The target is an alpha/beta fold hydrolase from Rhodococcus.

Target sequence: MRYPHRSPMLLADGSHPTMHWSTVHVDARAEMCGVLGRGTPVVFLPECGSTPWTYRHALATLARSARVYAPAIPGFAAAPGSPLEERMLADCSSWLGRFLEAAGLGPVTLVGHSFGGALAIRAAHDHPDRVTRLVLVNPVGGTRFDGVSDDGDRDGAGRLDRTARGREPTAELTRLAERRLPVSLLWSRGDRRVPRASLESLRRLLGSPPVFTVPGGHEWLLSDPEYFGNAMRTVLGGFPVEVAA

Starting minibinder sequence: MSRILTKAEYRRIFERLVELGPERYTPDEFKASVRSLFPELSEEQVQAAANLLLGSGAKSITREELIELAESV

All structures and outcomes described here come from computation, and none has been measured in an experiment.

## Leu69Tyr

Leu69Tyr, in the binder's fourth helix, is predicted to weaken binding severely. Leucine rests against target Trp53, whereas the tyrosine variant cannot be placed reliably on the target. The likely reading is that this spot suits a compact hydrophobic side chain and cannot take a larger ring with a polar tip. Leu69 stays.

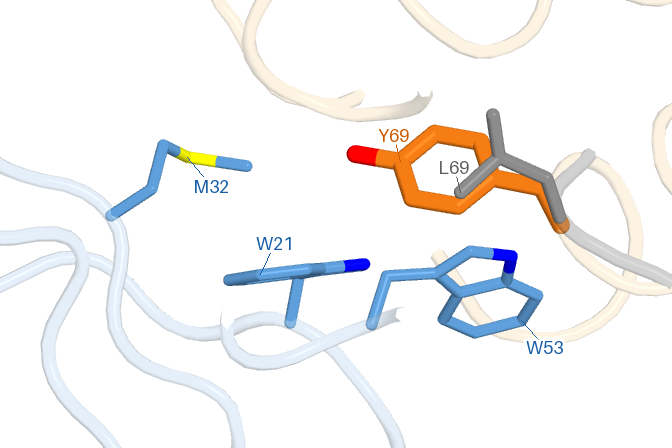
Leu69Tyr laid onto the parent's pose, with the old side chain in gray, the new one in orange, and target Trp21, Met32 and Trp53 in blue. Throughout, dashed lines are the polar contacts of just the one model drawn; a bond that most other predictions lack is treated as absent in the text.

## Ile4Pro

Computed binding goes up sharply with Ile4Pro, in the binder's N-terminal loop. Isoleucine lies against target Arg29 and Ala30, while proline keeps only the Arg29 contact, so added packing does not explain the gain. Proline restricts its own backbone and may hold the loop in a shape that fits the target. The swap becomes part of the parent sequence.

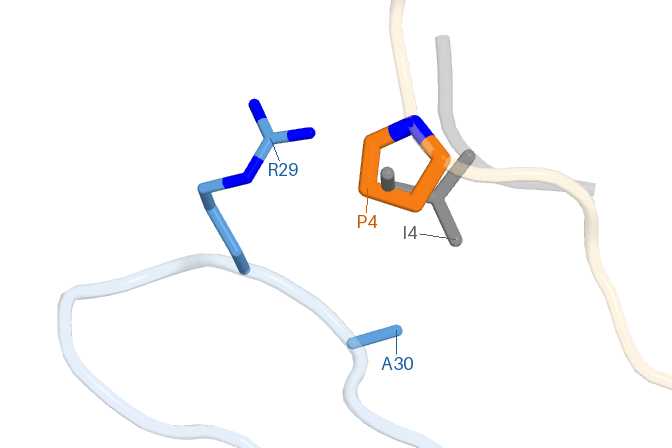
Ile4Pro beside target Arg29 and Ala30.

## Glu65Leu

The calculation strongly disfavors Glu65Leu, in the fourth helix. Glutamate only grazes target Trp53 and Arg56, yet with leucine there is no dependable model of the complex. A negative charge near Arg56 may matter even without close contact, since electrostatic attraction reaches farther than packing does. The parent sequence keeps Glu65.

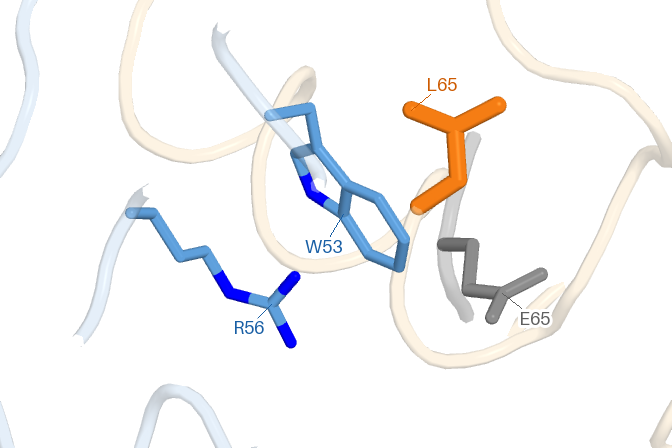
Glu65Leu with target Trp53 and Arg56.

## Gly57Lys

Gly57Lys, in the loop after the binder's third helix, is predicted to strengthen binding. Glycine has only a glancing contact with target Gly49. Lysine lies along target Glu47 and Gly49, forming a salt bridge to the first and a backbone-to-backbone hydrogen bond with the second. Elsewhere, binder Ser56 gains contact with target Ala78, and binder Leu69 with target Trp21.

The new positive charge sits close to target Arg193, but the added interactions appear to outweigh any repulsion. Lys57 is carried forward with Pro4.

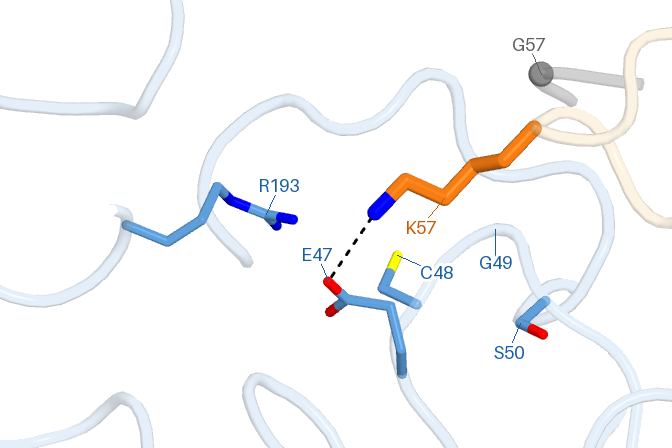
Gly57Lys among target Glu47, Gly49 and Arg193.

## Lys7Tyr

In the first helix, Lys7Tyr is predicted to be very harmful. Lysine hydrogen bonds to the backbone of target Trp21 and leans on Thr23 and Met32. Tyrosine retains these interactions, adds hydrogen bonds to Thr23, and presses against target Trp21 and Ser22. Binder Leu53 also gains packing with target Trp53, and binder Glu65 a salt bridge to target Arg56.

Against that, binder Pro4 loses its contact with target Arg29, and binder Leu52 its backbone hydrogen bond to target Thr51. The ring may shift how the binder sits, but the contacts do not clearly explain so large a drop. Lys7 remains.

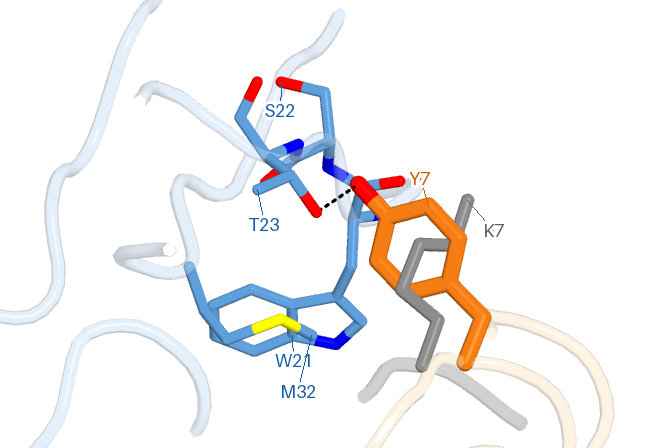
Lys7Tyr next to target Trp21, Ser22, Thr23 and Met32.

## Lys57Asp

With Lys57Asp, computed binding goes down. The salt bridge to target Glu47 and the backbone hydrogen bond with Gly49 disappear, leaving aspartate just brushing Gly49. Binder Leu52 also loses its hydrogen bond to target Thr51, and binder Leu69 its contact with target Trp21. Aspartate does not pair with target Arg193, which suggests that Glu47 is the charge to complement here. The parent sequence retains lysine.

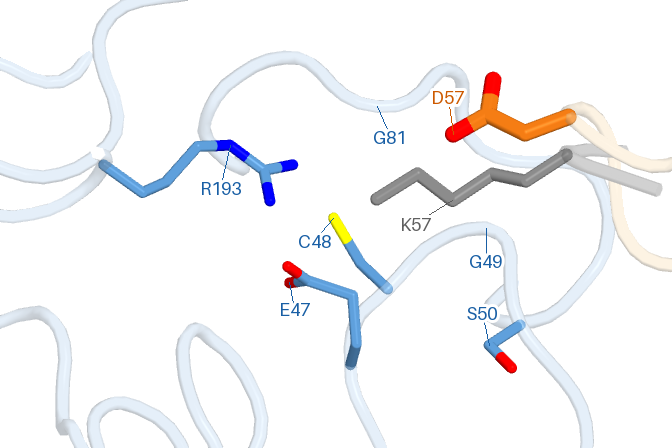
Lys57Asp near target Glu47, Gly49 and Arg193.

## Ser72Val

Ser72Val, at the end of the fourth helix, is disfavored by the calculation. Serine touches target Trp53 and hydrogen bonds with target Trp21, including a link between their backbones. Valine keeps only the Trp53 contact. Binder Glu65 gains a salt bridge to target Arg56, while binder Leu52 loses its bond to target Thr51. A branched side chain with no hydroxyl probably fits this polar pairing poorly, and Ser72 stays.

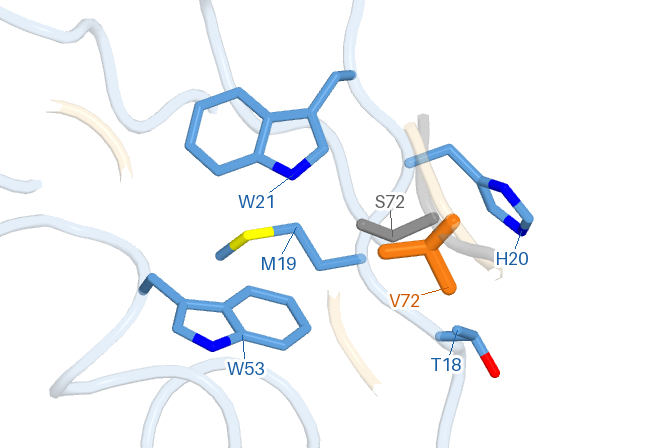
Ser72Val with target His20, Trp21 and Trp53.

## Glu65Arg

Computed binding falls steeply with Glu65Arg. The parent's glutamate sits at the fringe of target Trp53 and Arg56, and the arginine variant yields no trustworthy bound arrangement. Repulsion from Arg56 may contribute, but neutral leucine also fares badly, so the loss of the negative charge is the simpler shared explanation. The swap is dropped.

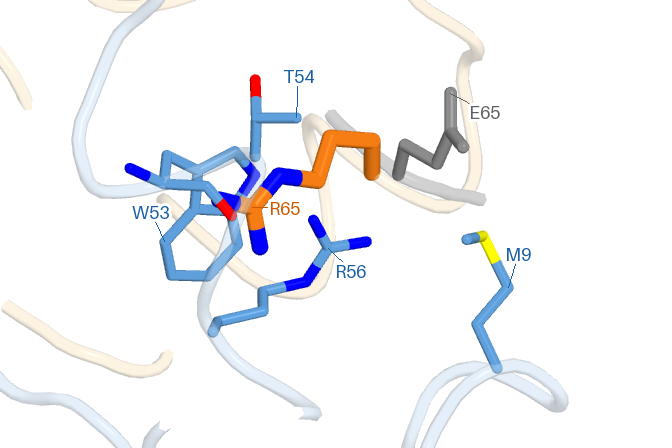
Glu65Arg laid onto the parent's pose, with target Met9, Trp53, Thr54 and Arg56.

## Glu68Ala

Glu68Ala, one helical turn farther along, is predicted to weaken binding greatly. Glutamate lies against target Trp53 and Arg56 and forms a salt bridge with the arginine, while alanine reaches only Trp53. The hydrogen bond from binder Leu52 to target Thr51 goes too. Binder Glu65 picks up a salt bridge to Arg56, but apparently cannot stand in for Glu68, which is kept.

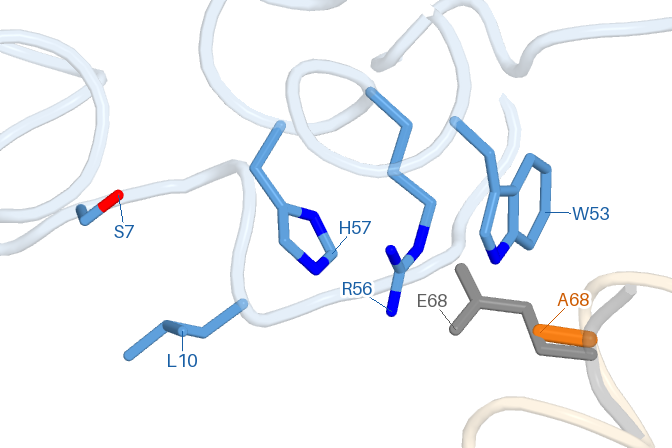
Glu68Ala facing target Trp53, Arg56 and His57.

## Leu53Pro

The calculation strongly favors Leu53Pro, just past the binder's third helix. Leucine only skims target Thr51 and Trp53, whereas proline settles against the Trp53 side chain. Binder Glu65 gains a salt bridge to target Arg56, although binder Leu69 loses contact with target Trp21.

Proline rings pack well against aromatic side chains, and this one may also steady the loop carrying binder Ser56 and Lys57. Pro53 joins Pro4 and Lys57 in the parent sequence.

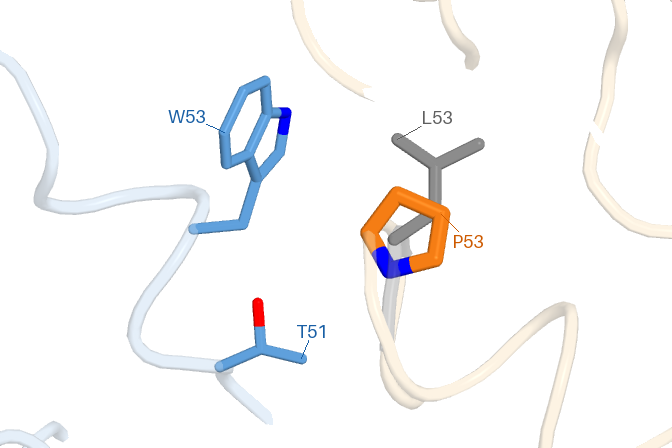
Binder Leu53Pro beside target Thr51 and Trp53.

## Pro53Phe

Pro53Phe is predicted to be harmful. Like proline, phenylalanine contacts target Trp53, and it adds a backbone hydrogen bond to target Thr51. However, binder Leu52 loses its own bond to Thr51, and binder Ser56 loses one to the backbone of target Ala77. A larger hydrophobic surface does not seem to replace proline's constraint on the loop, so Pro53 stays.

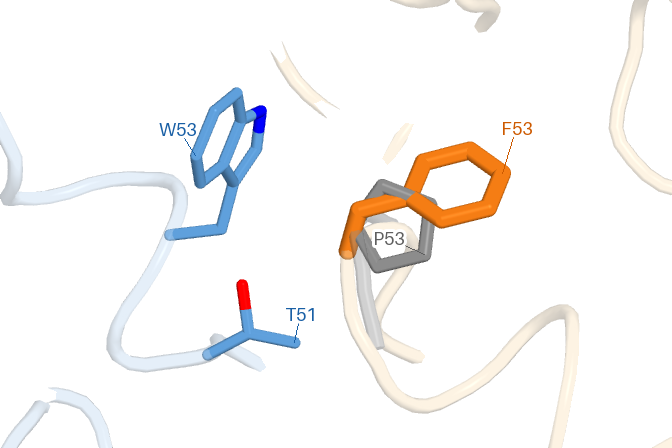
Binder Pro53Phe with target Thr51 and Trp53.

## Pro53Ile

Computed binding goes down with Pro53Ile. Isoleucine preserves the contact with target Trp53, but binder Leu52 again loses its hydrogen bond to target Thr51. Leucine, phenylalanine and isoleucine all rank below proline, which points to backbone shape as more important here than hydrophobicity. The parent sequence is unchanged.

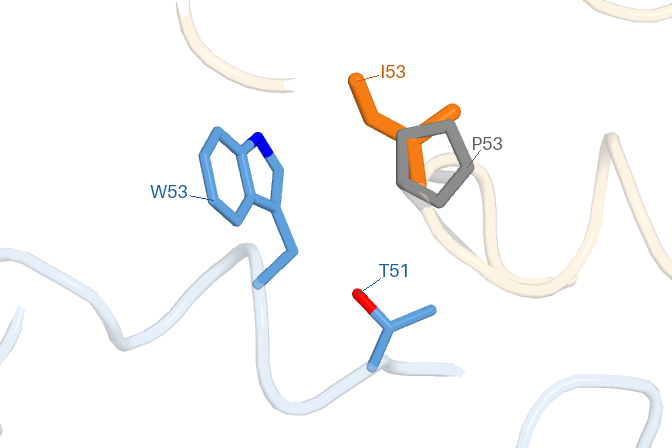
Binder Pro53Ile near target Thr51 and Trp53.

## Leu52Met

Leu52Met, in the third helix, is predicted to be harmless, with no clear benefit. Methionine covers target Trp21 and Met32 as leucine does and keeps the backbone hydrogen bond to target Thr51. This nonpolar patch appears to accept either side chain, and the parent sequence keeps leucine.

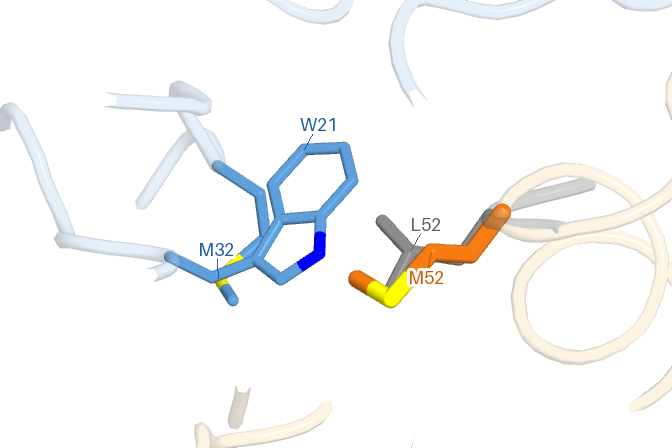
Leu52Met against target Trp21 and Met32.

## Leu52Phe

Leu52Phe leaves computed binding about level. The ring maintains leucine's contacts with target Trp21 and Met32, while the backbone hydrogen bond to target Thr51 passes to binder Pro53. Binder Ser2 loses a hydrogen bond to target Arg29, and binder Ser56 loses one to target Ala77, at no evident net cost. The position seems tolerant of hydrophobic size and shape, but the swap is not carried forward.

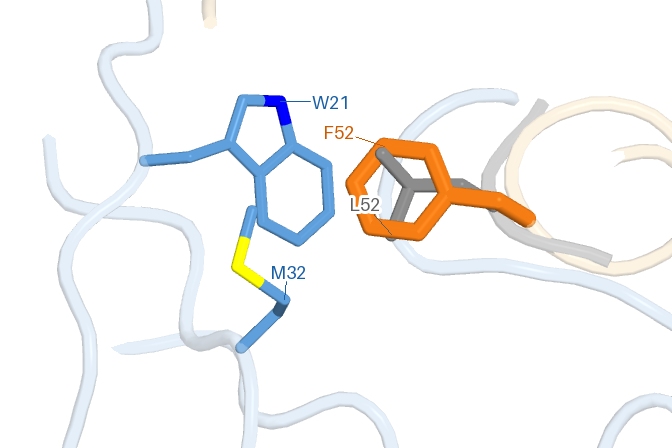
Leu52Phe alongside target Trp21 and Met32.

## Leu54Gln

Leu54Gln, in the loop after the third helix, is predicted to weaken binding. Leucine lightly touches target Gly49 and Thr51, and glutamine keeps only a faint contact with Thr51. Such marginal contacts explain little, though leucine may help support the binder's own loop. Leu54 is retained.

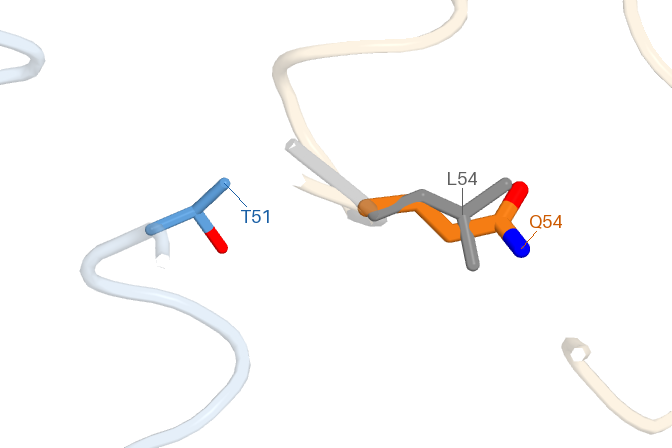
Leu54Gln next to target Thr51.

## The final design and what the predictions favor

The best variant in the series combines Ile4Pro, Leu53Pro and Gly57Lys, and is predicted to bind far better than the starting design.

Final sequence: MSRPLTKAEYRRIFERLVELGPERYTPDEFKASVRSLFPELSEEQVQAAANLPLGSKAKSITREELIELAESV

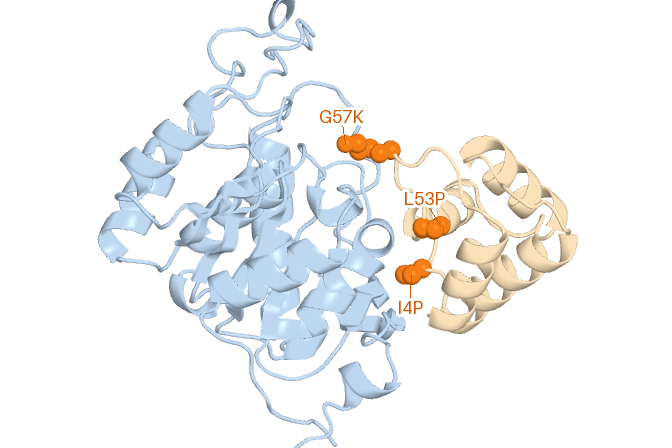
The whole final complex, with the target in pale blue, the binder in pale orange, and the side chains changed by Ile4Pro, Leu53Pro and Gly57Lys as orange spheres.

The predictions favor a binder that covers target Trp21, Met32 and Trp53 with nonpolar surface. In the confidently modelled final interface, binder Tyr10, Leu52, Pro53, Leu69 and Val73 supply much of it, although Tyr10 and Val73 are untested by swaps. Binder position 52 accepts leucine, methionine or phenylalanine, while position 69 strongly prefers leucine to tyrosine. In the binder's loops, proline is favored at positions 4 and 53, probably for its rigidity.

Around that core, the calculation favors matched polar partners. Binder Glu65 and Glu68 supply negative charge at target Arg56, and binder Lys57 supplies positive charge at target Glu47. Binder Lys7 and the small Ser72 hydrogen bond with target Trp21, while the backbones of binder Ser56 and Lys57 pair with target Gly49.

The changes to avoid in the binder, by these predictions, are removing the acid at 65 or 68, reversing the charge at 57, placing tyrosine at 7 or 69, and trading Pro53 for a larger hydrophobic residue. Valine at 72 and glutamine at 54 are also disfavored. Contacts alone are an unreliable guide, since a swap can add them and still lower computed binding, and a residue at the very edge of the interface can be costly to replace.